# Nanobody replacements at the surface of a CENP-V/GFA domain protein

The target is a CENP-V/GFA domain-containing protein from an unclassified Sphingomonas.

Target sequence: MTSPLSGSCHCGAVRVTIPAAPEYINDCNCSLCMTRGAIWGYFPPAAVTVAGETRNYVRADLPDPSLATHWCAVCGTTTHWLALDPGYDRMGGNMRLFDPADYAAVEIRPVDGRSWEG

Starting nanobody, numbered sequentially along the chain: QVQLVESGGGLVQAGGSLRLSCAASGRTSDISAMGWFRQAPGKEREFVAAIKWFTGKTYYADSVKGRFTISRDNAKNTVYLQMNSLKPEDTAVYYCAASDDLMVSYSKTNGYYYWGQGTQVTVSS

Predicted starting complex, target first:
Amino acid sequence: MTSPLSGSCHCGAVRVTIPAAPEYINDCNCSLCMTRGAIWGYFPPAAVTVAGETRNYVRADLPDPSLATHWCAVCGTTTHWLALDPGYDRMGGNMRLFDPADYAAVEIRPVDGRSWEG
Amino acid sequence: QVQLVESGGGLVQAGGSLRLSCAASGRTSDISAMGWFRQAPGKEREFVAAIKWFTGKTYYADSVKGRFTISRDNAKNTVYLQMNSLKPEDTAVYYCAASDDLMVSYSKTNGYYYWGQGTQVTVSS
């Protein structure tokens, strides 16, 4: 039996609740993920609660962007991403919003997103 | 866990046609893209074609544009590669690949986490 985990941006205005630690964490090295400092756990959107105001960015440099990244409207902390593709039933939570102990045992999967940019 | 099974390979005369199929099974609801790669003996695996699962947008290597068509059947979790005007240079093992990530480039192998065992296509001159 597991309890939900709660994480928050720096200022506390945005809170993200997930049902449990993710199966794995994607650590993408693309310029956006690296400069945001985000590492991603994947969840069905129906299982995640995001409370608080966020702003978003869709990669304007891509011809066919598939997701929007979000950040706290107050402090700028990257919080999650949401899929733009209809029917795709996954979202990403930035695991850095959570206590490191909450995901200490979770497998990190490197993603070579930088090679996608070349 | 996603399993991919290719079919439809074989021997064909130059100028001929073949249709490859790749059926996905297992945890298929997570699939975001499927594609085809090929590998000739002594060469690196190279991109052929890909399709975004939910939008149907397609991508092709320049060497196959106008000759090959990728398509999908969402109800069957199956992707197809129609190969027309085949040339001896198209001889290779063709691999089906799938990803459960939202990719920014569909021509690179490192975004595809699931691979079939391959099917041989041989084009005789």

All structures are modeled, and the effects on binding are estimates that have not been tested experimentally.

## D to G at position 101

In the nanobody's CDR3, D101 hydrogen-bonds to target N26 and Y42 and rests against the latter. With glycine there, predicted binding is weaker, so the starting design stays. The mutant cannot be placed reliably, perhaps because those bonds help anchor the loop.

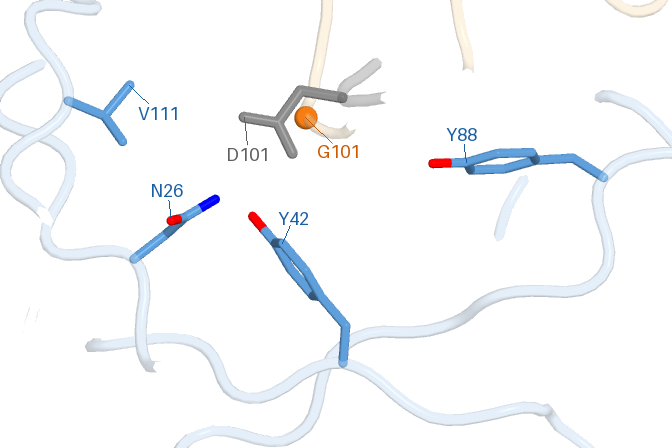
D to G at position 101, with the old side chain gray, the new residue orange and target N26, Y42, Y88 and V111 blue. These views use one predicted model apiece and draw its polar contacts as dashes; some don't hold up in repeat predictions, and the text doesn't count them.

## K to L at position 57, S to N at 105, N to F at 110

K57 in CDR2 touches target D64. In CDR3, S105 touches target W116, and N110 hydrogen-bonds to target D112, S115 and W116. The combination is predicted to be neutral and is not kept. F110 trades hydrogen bonds for packing against target P110, V111 and D112, while N105 bonds to the backbone of target S115, so gains may offset losses.

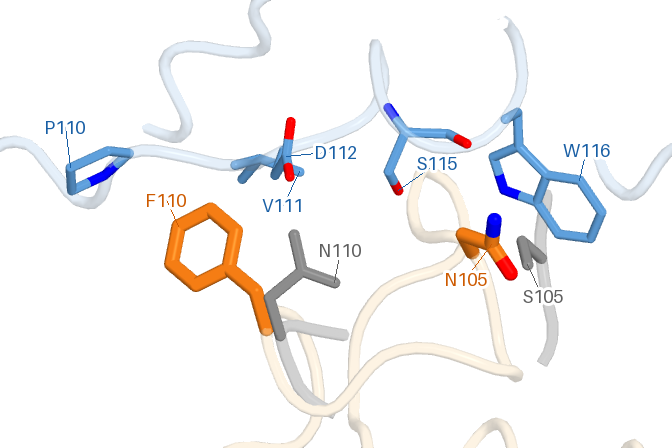
N to F at position 110 and S to N at 105, with target P110, V111, D112, S115 and W116.

## D to R at position 30, T to S at 55, Y to F at 113

D30 in CDR1 lies against target R90, T55 in CDR2 meets target D85, and Y113 in CDR3 grazes target V111. This mutant is expected to be a stronger binder and becomes the best design so far. R30 forms a salt bridge with target E23, although it remains near the like-charged R90. S55 hydrogen-bonds to target D64, and F113 contacts target R109. Any of the three could contribute.

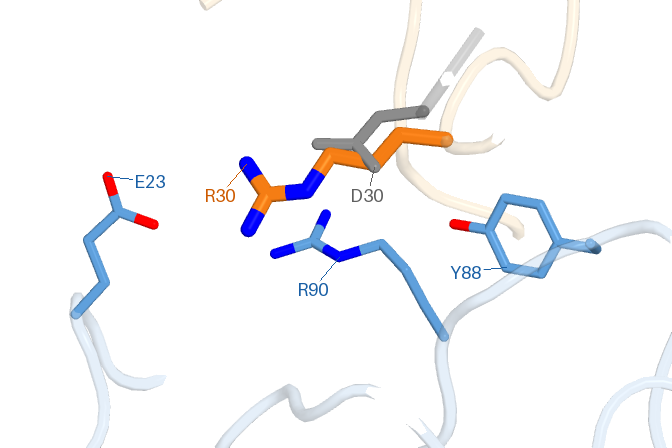
D to R at position 30, with target E23, Y88 and R90.

## D to G at position 101 in the updated design

Binder D101 now adds a salt bridge with target R109 to its bonds with N26 and Y42. The replacement is again predicted to diminish binding. Glycine only skims target Y42 and Y88, suggesting that this polar patch favors the carboxylate.

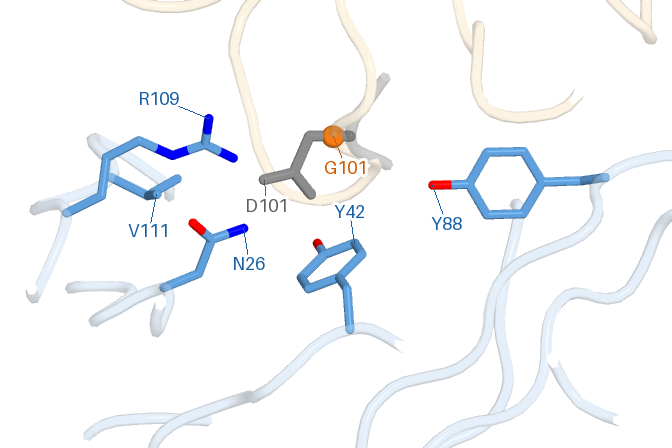
D to G at position 101, with target N26, Y42, Y88, R109 and V111.

## K to D at position 52, F to W at 54, S to A at 55

In CDR2, K52 forms a salt bridge with target D64, S55 hydrogen-bonds to it, and F54 covers target D85, G87 and Y88. Predicted binding is much weaker, and no dependable complex emerges. Aspartate may repel target D64, though the larger ring and lost hydroxyl could also matter.

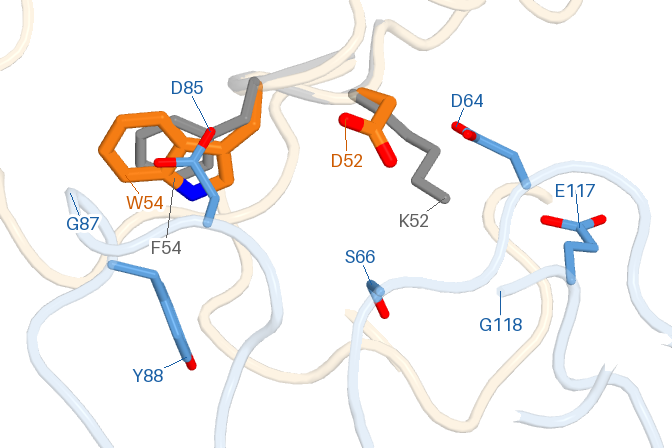
F to W at position 54 and K to D at 52, overlaid on the earlier pose near target D64, D85 and Y88.

## S to G at position 105, N to F at 110

Binder S105 touches target S115 and hydrogen-bonds to E117, while binder N110 now only brushes target D112. The pair is predicted to be deleterious. F110 settles against target D112, but G105 makes little contact, and binder M103 leaves target C33 and W40. Glycine may loosen the loop.

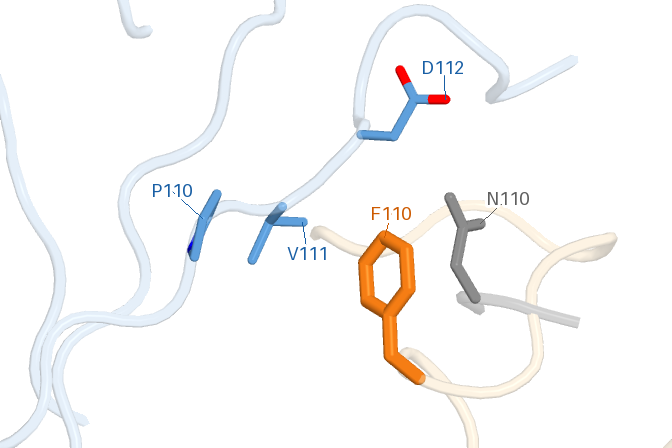
N to F at position 110, with target P110, V111 and D112.

## K to P at position 108

K108 in CDR3 touches and hydrogen-bonds to target S115. The proline mutant is expected to be a much weaker binder. P108 meets target W116 instead, and binder V104, Y106 and S107 gain contacts. Proline's constrained backbone probably forces a less favorable loop shape despite this added packing.

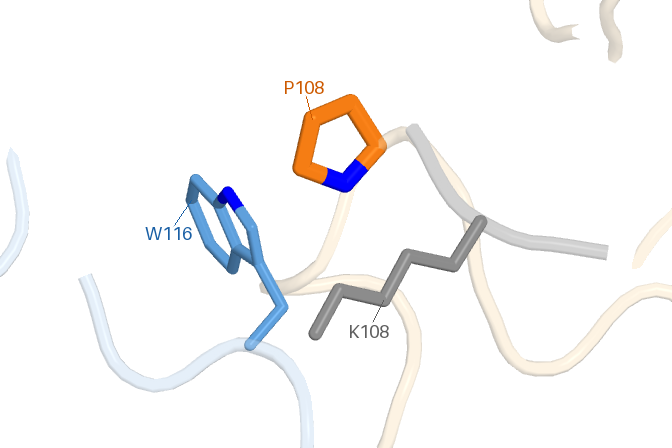
K to P at position 108 beside target W116, with the old binder overlaid on the new pose.

## R to H at position 30, Y to N at 59

Binder R30 pairs with target E23 beside R90, and Y59 in CDR2 grazes target E117. These replacements are predicted to diminish binding. H30 stays against target R90 without the salt bridge, and N59 has no lasting contact. Their effects cannot be separated.

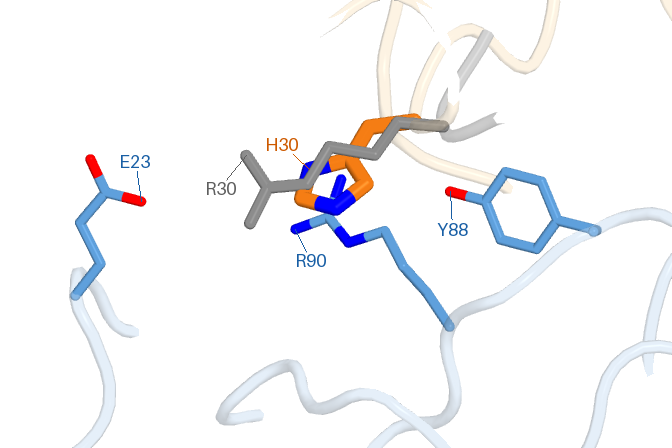
R to H at position 30, with target E23, Y88 and R90.

## K to S at position 57

Binder K57 leans on target D64. With serine, predicted binding is essentially unchanged, and lysine is retained. S57 hydrogen-bonds to the same aspartate, apparently an even exchange.

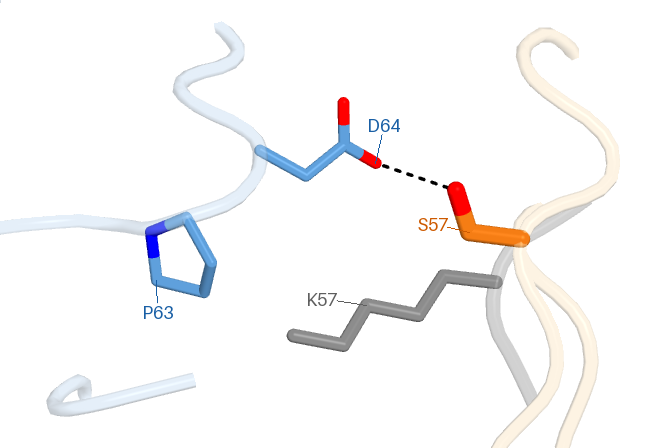
K to S at position 57, with target P63 and D64.

## F to Y at position 54, K to E at 57, N to I at 110

Binder F54 covers target D85, G87 and Y88, while K57 meets target D64 and N110 brushes target D112. The combination is predicted to be strongly deleterious. Its placement is too uncertain to assign contacts, but repulsion between E57 and target D64 is plausible.

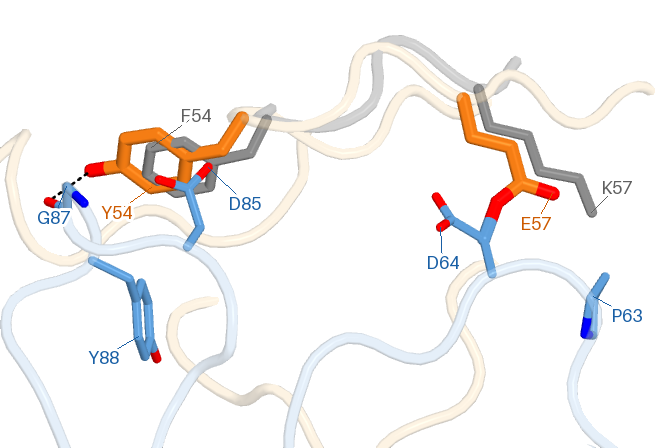
F to Y at position 54 and K to E at 57, with target P63, D64, D85, G87 and Y88.

## Y to W at position 106

Y106 in CDR3 scarcely reaches target E117 and G118. Tryptophan is predicted to be neutral and is not adopted. Its larger ring rests on target E117, a contact that seems to add little.

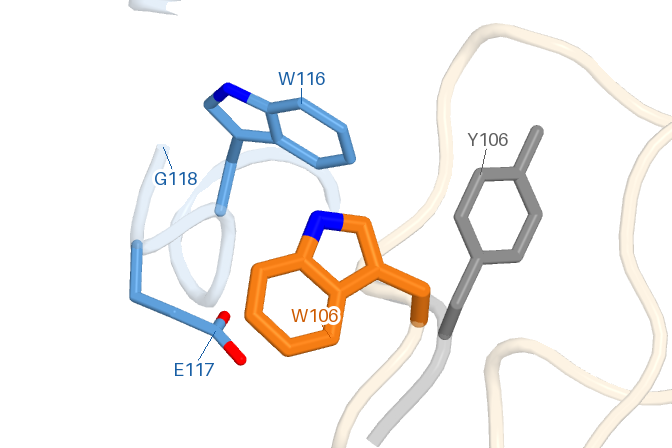
Y to W at position 106, with target W116, E117 and G118.

## S to T at position 32, F to K at 54, S to E at 55

S32 in CDR1 and F54 in CDR2 both contact target Y88, and S55 bonds to target D64. Predicted binding is far weaker, with no trustworthy pose. Losing aromatic packing and bringing an acid near target D64 are both possible causes.

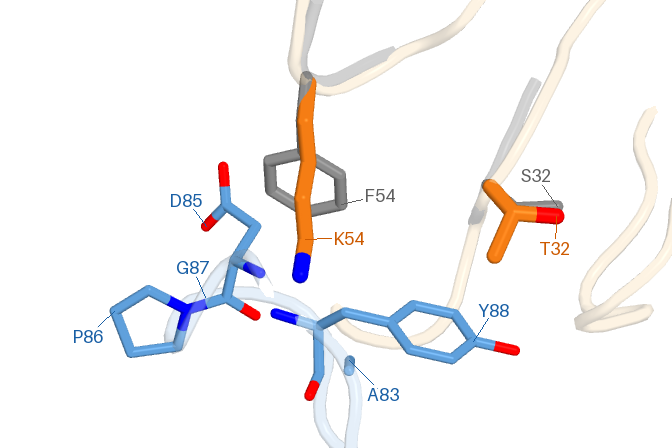
F to K at position 54 and S to T at 32, overlaid on the earlier pose near target D85, G87 and Y88.

## S to P at position 105, N to A at 110

Binder S105 engages target S115 and E117, and N110 lightly touches target D112. This mutant is expected to be a far weaker binder, and its position on the target is unresolved. Proline may distort CDR3, although alanine's part is unknown.

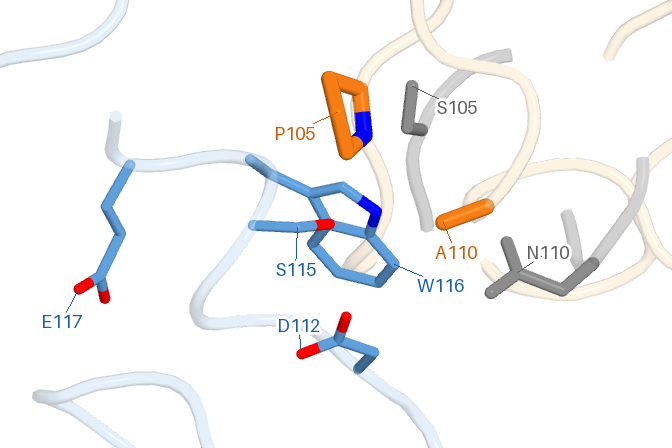
S to P at position 105 and N to A at 110, with target D112, S115, W116 and E117.

## Y to V at position 59, M to F at 103

Binder Y59 grazes target E117, while M103 in CDR3 sits among target C28, C33, W40, L67, W81 and W116. The pair is predicted to boost binding and is carried into the best design so far. V59 makes no persistent contact, and F103 keeps methionine's neighbors. A rigid ring may fill this hydrophobic pocket better, but neither replacement is tested alone.

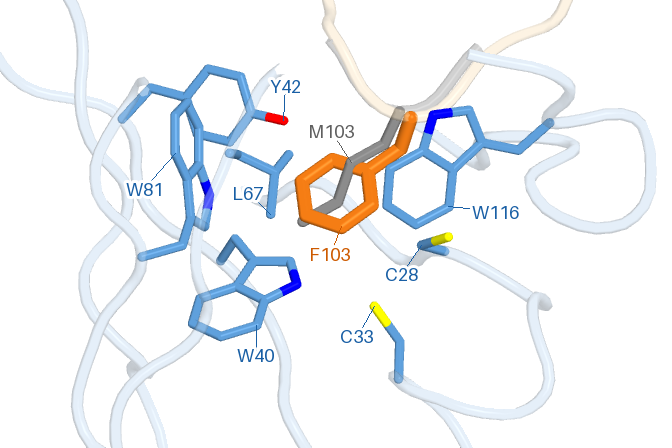
M to F at position 103, with target C28, C33, W40, Y42, L67, W81 and W116.

## K to R at position 108

Binder K108 rests against target S115. Predicted binding is about the same with arginine, so lysine stays. R108 preserves the contact, as might be expected of another long, positive side chain.

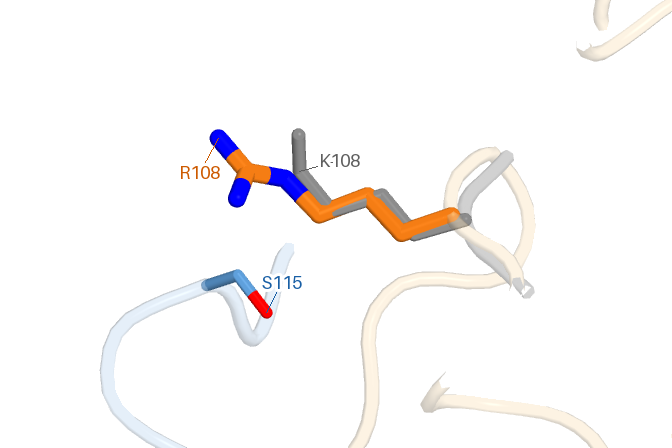
K to R at position 108, with target S115.

## F to Y at position 54

Binder F54 lies across target D85, G87 and Y88. Alone, this replacement is predicted to be neutral, and it is not kept. Y54 retains the packing and hydrogen-bonds to the backbone of target G87. This tolerance suggests that the earlier mutant containing Y54 suffered from E57, I110 or the combination.

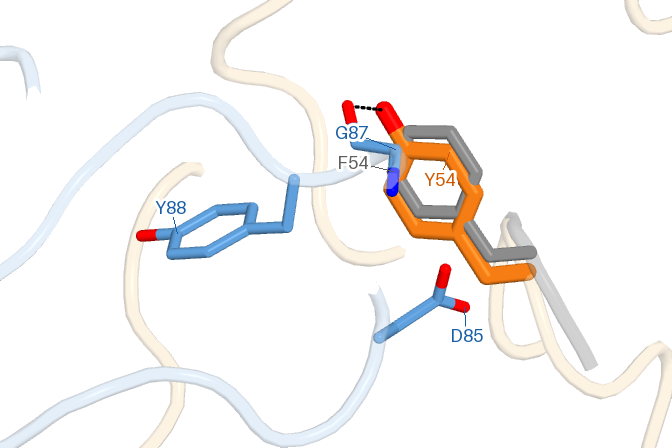
F to Y at position 54, with target D85, G87 and Y88.

## R to I at position 30

Binder R30 forms its salt bridge with target E23 while pressing against the positive target R90. The isoleucine mutant is expected to be a stronger binder and is kept. I30 contacts target R90 without a charge conflict. Binder S29 and D100 gain hydrogen bonds to target D89 and Y24, respectively. Meanwhile, binder R27 loses its bridge to target E23 and approaches R90, and binder D101 loses its bond to target N26. Aliphatic packing and the new bonds may outweigh these costs.

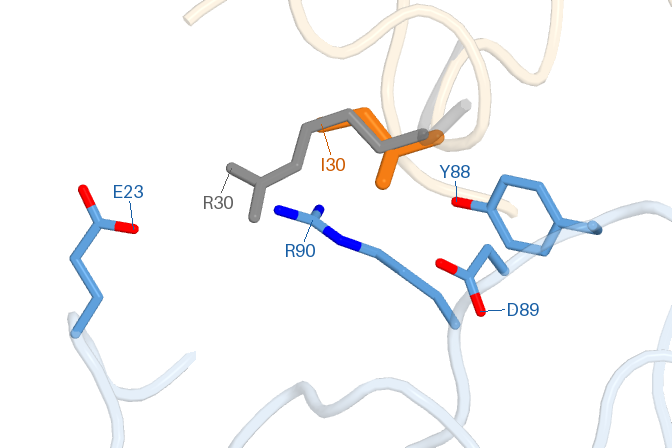
R to I at position 30, with target E23, Y88, D89 and R90.

## The design with I30, S55, V59, F103 and F113

The best design overall carries these five replacements: QVQLVESGGGLVQAGGSLRLSCAASGRTSIISAMGWFRQAPGKEREFVAAIKWFSGKTVYADSVKGRFTISRDNAKNTVYLQMNSLKPEDTAVYYCAASDDLFVSYSKTNGYFYWGQGTQVTVSS

Its predicted binding is much stronger than that of the starting nanobody, with moderate confidence in the modeled interface.

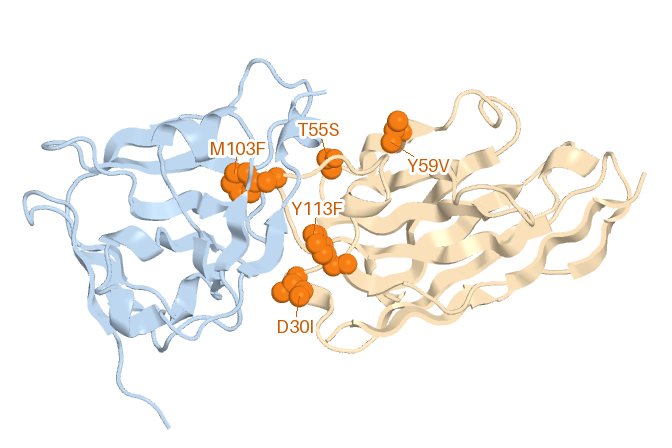
The final complex, with the target pale blue, the binder pale orange and side chains that differ from the start as orange spheres.

The predictions favor a hydrophobic center in CDR3, with L102 against target L67, W81 and Y88, and F103 in the pocket lined by target C28, C33, L67, W81 and W116. Acids suit the preceding positions, where D100 pairs with target R90 and R109, and D101 engages target Y42 and R109.

In CDR2, they favor an aromatic residue, F or Y, at position 54, and positive or small polar side chains at 52, 55 and 57 around target D64. In CDR1, isoleucine is preferred to arginine at position 30, beside target R90. Binder position 108 accepts lysine or arginine.

The clearest residues to avoid are glycine at binder position 101 and proline at 108. Acids facing target D64, and glycine or proline at binder position 105, also appear disfavored, though that evidence comes only from combined replacements.